# Side-chain requirements for a nanobody against a phage protein

The site on this bacterial phage protein poses a mixed chemical problem. Its helices and loops place aspartate and glutamate beside leucine and methionine, so a binder must cover hydrophobic surface while accommodating carboxylates that are costly to strip of water. The binder is a 118-residue nanobody. All structures and effects on binding described here are computed estimates, and none has been tested experimentally.

Target sequence: MKINTTIKIQGQEFTGIVTIDSYNIDEEYMEDFLAGEEEGIDEIRSWVDHKMGDISKVKASYKNGSLVATYSVGRGLKAEIELDYSSMATSEDMEDLDKESIEDMANELILATLEITKVEAA

Starting nanobody: QVQLVESGGGLVQPGGSLRLSCAASGFTFSDYFMNWYRQVPGQGLEWVTSILTSGLTLYADSVKGRFTVSRDNPKSTVSLQMNSLKPEDTGVYYCMARHRKYIGPKHWGQGTQVTVSS

Numbering is sequential along each chain and follows no antibody scheme. Substitutions are always in the binder, and each step is compared with the baseline, the best design up to that point.

## CDR3 and CDR2 along the target helices

In step 1, K101S/I103M appears to disfavor binding strongly. In the baseline, binder Lys101 lies against target Gly53 and hydrogen-bonds to its backbone. Binder Ile103 packs against target Asp49, Leu114 and Ile116, with a backbone hydrogen bond to Asp49. The variant has no reliable modeled pose, and either the shorter serine or the more flexible methionine could be responsible.

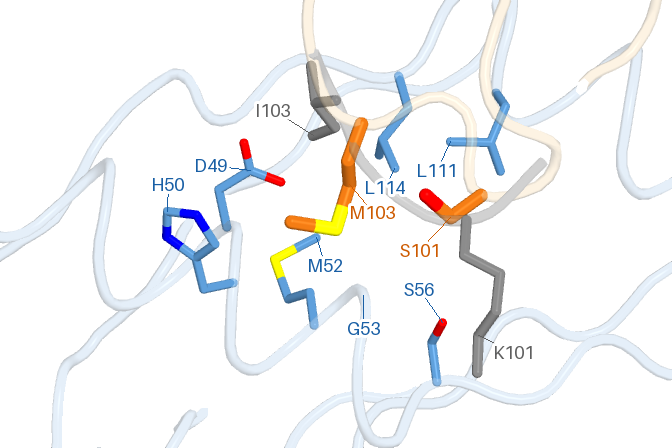
K101S/I103M overlaid on the baseline pose near target Asp49, Gly53 and Leu114, with old side chains gray, new ones orange and target residues blue. Only one of the repeated predictions is pictured each time, with dashes for its possible hydrogen bonds; the discussion ignores those that don't recur across predictions.

With L52F (step 2), the binder is predicted to bind much less tightly. Leu52 in CDR2 rests against target Asp104 and Glu108, whereas the phenylalanine variant cannot be placed with confidence. A rigid ring may fit poorly in the space leucine occupies.

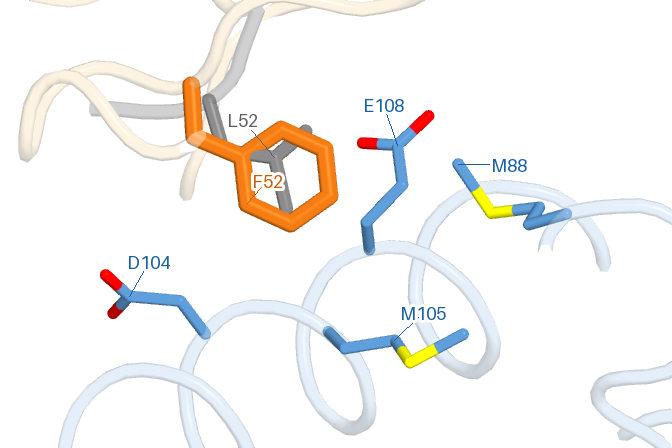
L52F beside target Asp104, Met105 and Glu108.

For the S50T/H99L variant (step 3), predicted binding deteriorates sharply. Binder Ser50 only grazes target Met88, and binder His99 only grazes target Leu111. Such marginal contacts do not explain why the pose becomes uncertain.

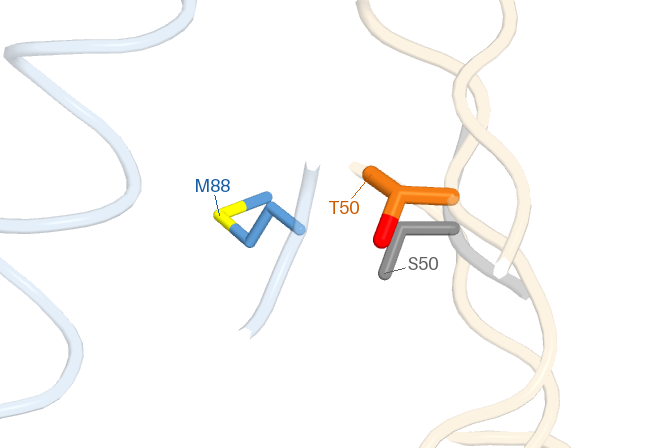
S50T beside target Met88.

In step 4, L52K/R100K seems to diminish predicted affinity greatly, and no dependable pose emerges. Binder Arg100 hydrogen-bonds to target Asn107 through its backbone, which lysine could in principle also do. Lysine at 52 replaces a branched hydrophobic side chain with a charged one. The nearby target acids evidently do not rescue the pair, although the two effects cannot be separated.

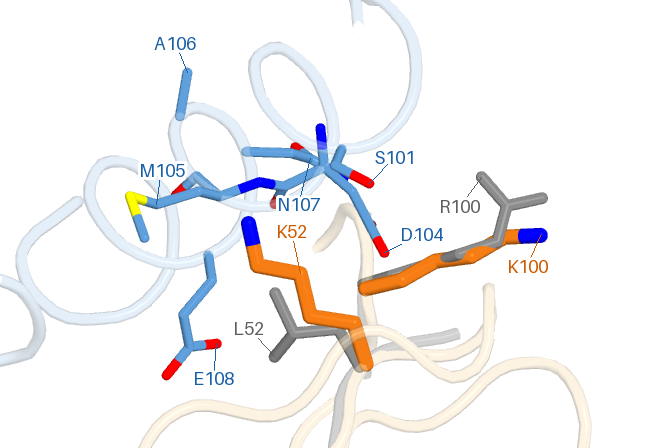
L52K/R100K overlaid on the baseline pose near target Asp104, Asn107 and Glu108.

The prediction for K101G (step 5) is much poorer binding. Glycine removes the side chain that reaches target Gly53, and the binding mode becomes ill-defined. Both serine and glycine at this position suggest that reach matters, though glycine may also loosen the loop.

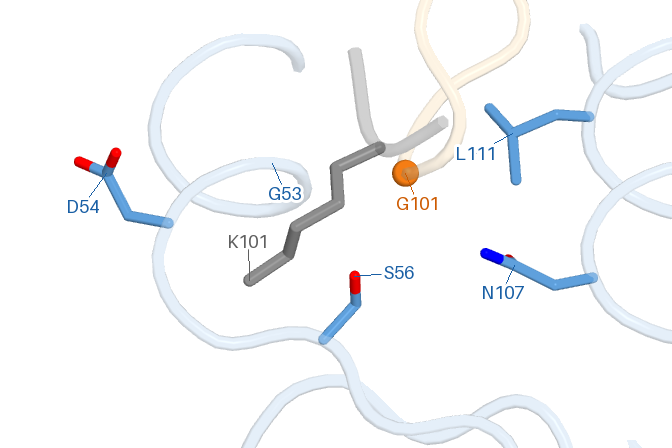
K101G overlaid on the baseline pose near target Gly53 and Asp54.

Modeling places I103Y/G104N (step 6) far below the baseline, without a settled pose. Tyrosine puts a large ring where binder Ile103 meets target Leu114 and Ile116. Binder Gly104 scarcely contacts target Asp49, but may permit a backbone shape that asparagine adopts less readily. Either change could disturb CDR3.

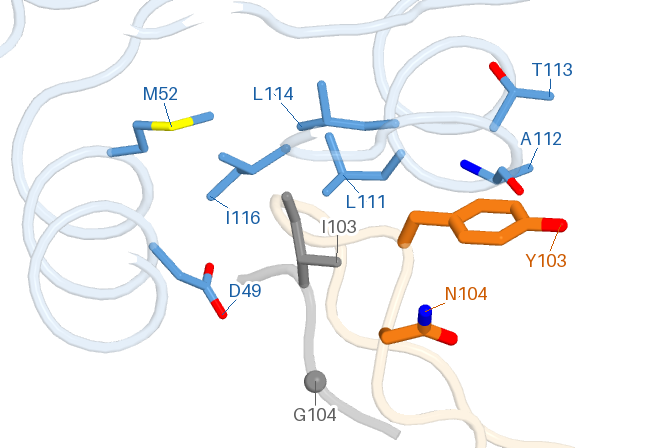
I103Y/G104N overlaid on the baseline pose near target Asp49, Leu114 and Ile116.

## CDR1, the edge of CDR2 and the CDR3 tip

Taken together, the substitutions F33L/G55L (step 7) appear to disfavor binding heavily. Phe33 in CDR1 covers target Asn107 and Glu108, while Leu33 retains only Glu108. Binder position 55 makes no persistent target contact as either residue. Binder Lys101 also loses its hydrogen bond to target Gly53, suggesting that the disturbance extends into CDR3.

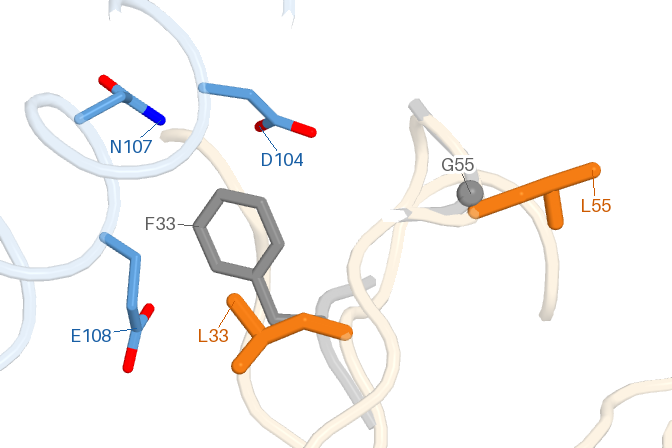
F33L/G55L near target Asp104, Asn107 and Glu108.

With T53D/L58S (step 8), the binder is expected to hold the target far less tightly, and its placement is uncertain. Binder Leu58 packs against target Met88 and Met105, a hydrophobic pair that serine is poorly suited to cover. Binder Thr53 lightly touches target Asp104, so aspartate there could add charge repulsion. Both explanations are plausible.

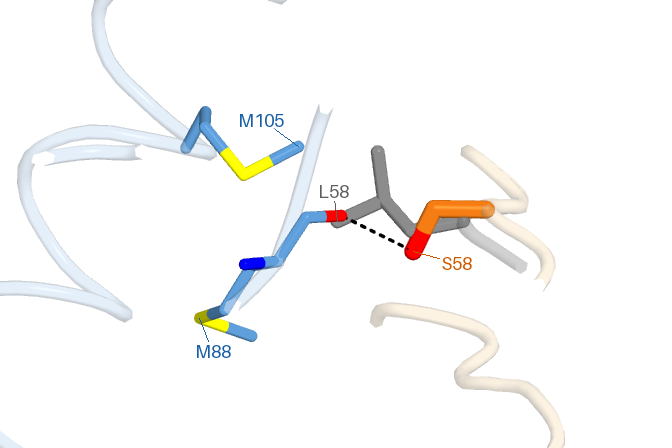
L58S beside target Met88 and Met105.

For the Y102D variant (step 9), modeled binding weakens markedly. Binder Tyr102 lies against target His50 and Gly53 and hydrogen-bonds to Asp54. The variant yields no trustworthy pose, presumably because aspartate gives up the ring and brings negative charge toward an acidic surface.

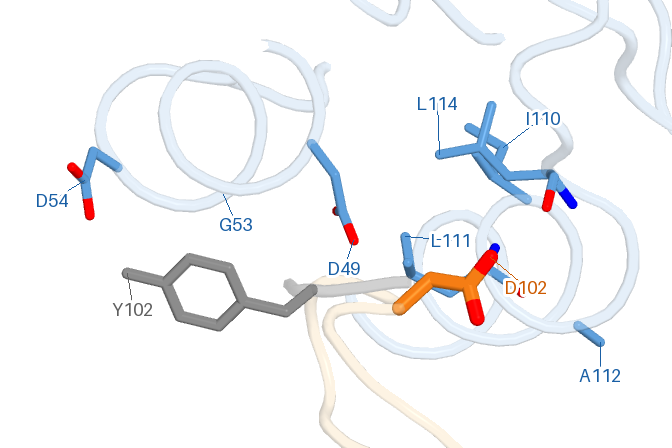
Y102D overlaid on the baseline pose near target Asp49, Gly53 and Asp54.

In step 10, I103R seems to reduce predicted affinity severely, again leaving the pose unresolved. Arginine might pair with target Asp49, but it must also replace isoleucine against target Leu114 and Ile116. Methionine, tyrosine and arginine all occur in poorer variants, consistent with a preference for a compact, branched side chain, though only arginine is tested alone.

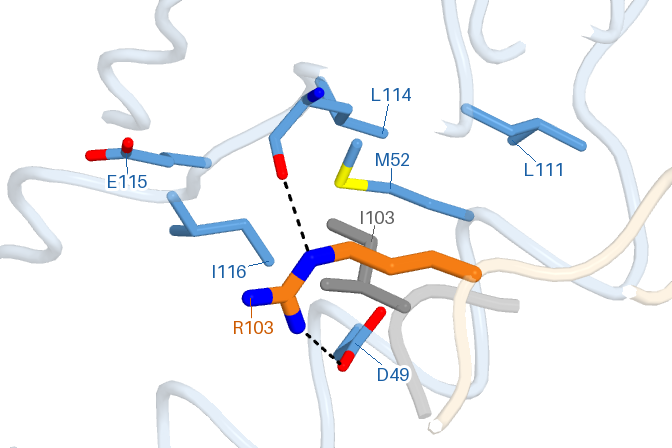
I103R beside target Asp49, Leu114 and Ile116.

## Around target Asp104 and Glu108

The prediction for R98L (step 11) is better binding. Binder Arg98 forms a salt bridge with target Glu108 and touches Ala112. Leu98 gives up that bridge and packs against both target Leu111 and Ala112. Elsewhere, binder Asn35 gains a hydrogen bond to target Glu108, binder Lys106 gains one to the backbone of target Ala112, and binder Leu52 adds contact with target Met105.

Leucine probably suits this hydrophobic part of the helix, while the glutamate still has a polar partner. A salt bridge can thus be expendable even on an acidic target. R98L is carried forward in the new baseline.

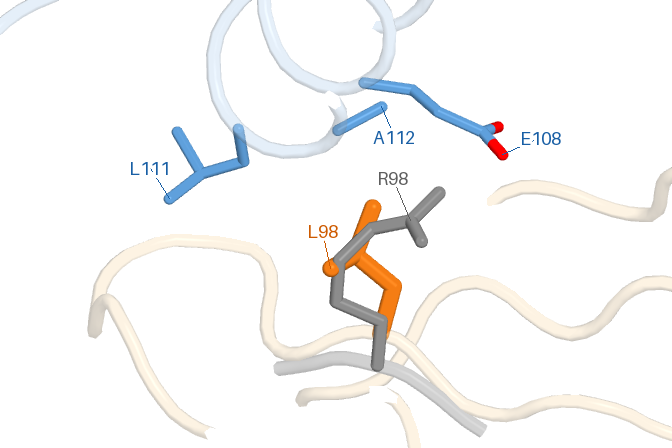
R98L beside target Glu108, Leu111 and Ala112.

Modeling ranks L52R (step 12) far below this baseline. Binder Leu52 now contacts target Asp104, Met105 and Glu108, and the arginine variant has no convincing pose. As with phenylalanine and lysine, the likely difficulty is fit, which a favorable charge does not appear to offset.

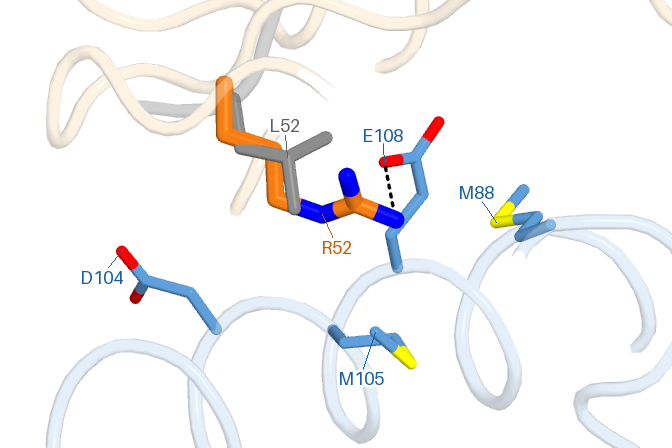
L52R beside target Asp104, Met105 and Glu108.

Taken on its own, F33L (step 13) appears to disfavor binding strongly. The ring that spans target Asn107 and Glu108 is gone, and the complex can no longer be modeled confidently. On this baseline the loss needs no help from G55L, which suggests that the broad aromatic face matters.

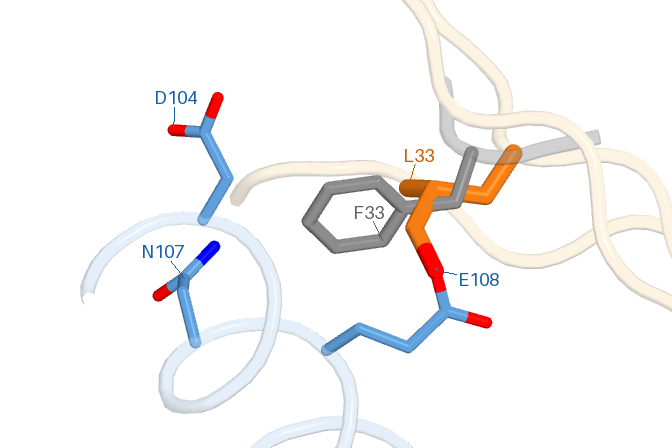
F33L beside target Asp104, Asn107 and Glu108.

With L52P/L56S (step 14), the binder is predicted to bind much more weakly. Pro52 keeps contact with target Asp104 but loses Met105 and Glu108. Binder residue 56 trades packing on target Ser101 for a hydrogen bond to Asp104. Binder Ser50 gains a hydrogen bond to target Glu108, and binder Leu58 reaches target Leu97.

However, binder Thr53 loses its hydrogen bond to target Asp104, and binder Ser54 loses both its backbone bond and its packing there. The new contacts apparently cannot compensate for a rearranged CDR2, although neither substitution is tested alone.

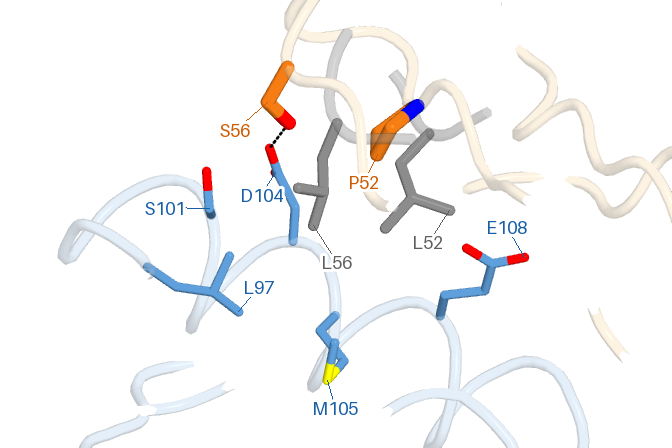
L52P/L56S near target Ser101, Asp104, Met105 and Glu108.

For the F33Y/T53I variant (step 15), predicted binding improves. Tyr33 preserves the ring's packing on target Asn107 and Glu108 and extends it to Asp104. It also hydrogen-bonds to Asn107 and to both the side chain and backbone of Asp104. Binder Ile53 lacks the threonine hydroxyl but bonds to target Asp104 through its own backbone, while binder Leu52 loses contact with target Glu108.

The tyrosine hydroxyl offers an attractive explanation, but the gain belongs to the pair. Both substitutions join the baseline.

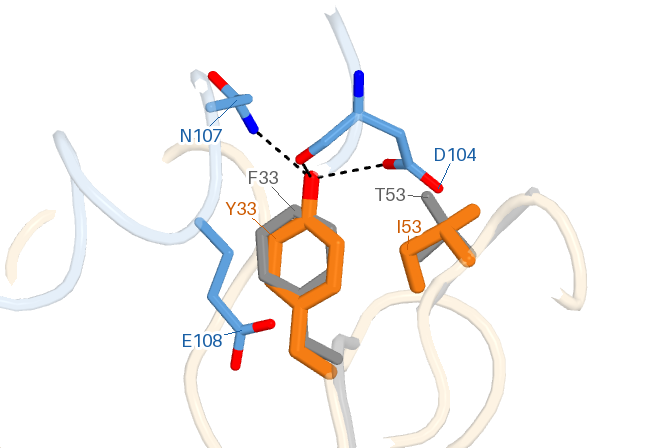
F33Y/T53I beside target Asp104, Asn107 and Glu108.

In step 16, L56I seems to leave predicted affinity about the same. Binder Leu56 touches target Leu97 in this baseline, whereas Ile56 touches target Ser101. The two isomers apparently exchange contacts of similar value, and leucine is retained.

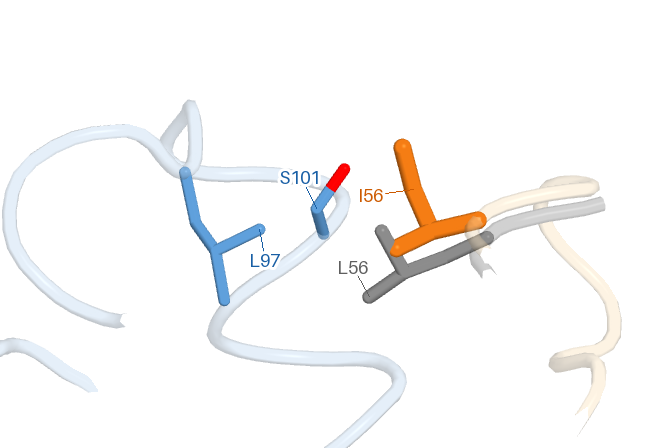
L56I beside target Leu97 and Ser101.

## The complete interface

The best design overall carries F33Y/T53I/R98L. It has a confidently modeled interface and is predicted to bind far better than the starting nanobody.

Final nanobody: QVQLVESGGGLVQPGGSLRLSCAASGFTFSDYYMNWYRQVPGQGLEWVTSILISGLTLYADSVKGRFTVSRDNPKSTVSLQMNSLKPEDTGVYYCMALHRKYIGPKHWGQGTQVTVSS

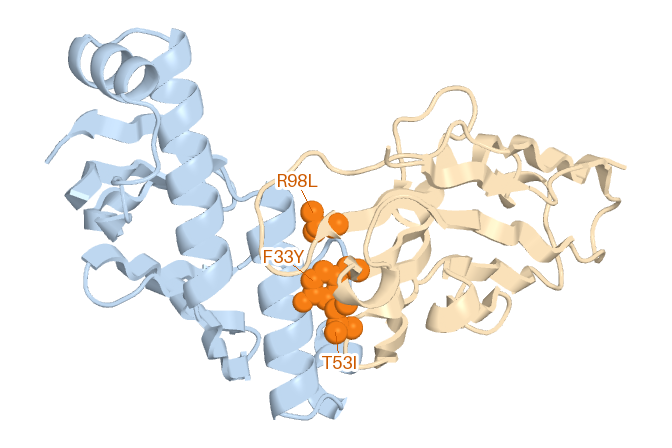
The final complex, with the target pale blue, the binder pale orange and the side chains that differ from the start shown as orange spheres.

The predictions favor a binder that packs closely along the target's Asp104 to Ala112 stretch and meets its acids largely with neutral hydrogen-bond donors. Binder Tyr33 and the CDR2 residues Ile53 and Ser54 surround target Asp104, while binder Asn35 serves target Glu108. Leucine is favored at binder position 98 against target Leu111 and Ala112, and at 52 against target Met105. Binder Trp47 and Leu58 cover target Met88, and binder Lys64 forms a salt bridge with target Asp93, although the two framework residues are never varied.

At the CDR3 tip, the models favor a long side chain at 101, tyrosine at 102 and isoleucine at 103, facing target Gly53, Asp54 and the Leu114/Ile116 pair, respectively. Binder position 56 accepts leucine or isoleucine. The changes to avoid, according to these predictions, are removing the ring at 33, truncating 101, placing an acid at 102, enlarging 52, and introducing positive charge at 52 or 103 merely because a carboxylate is nearby.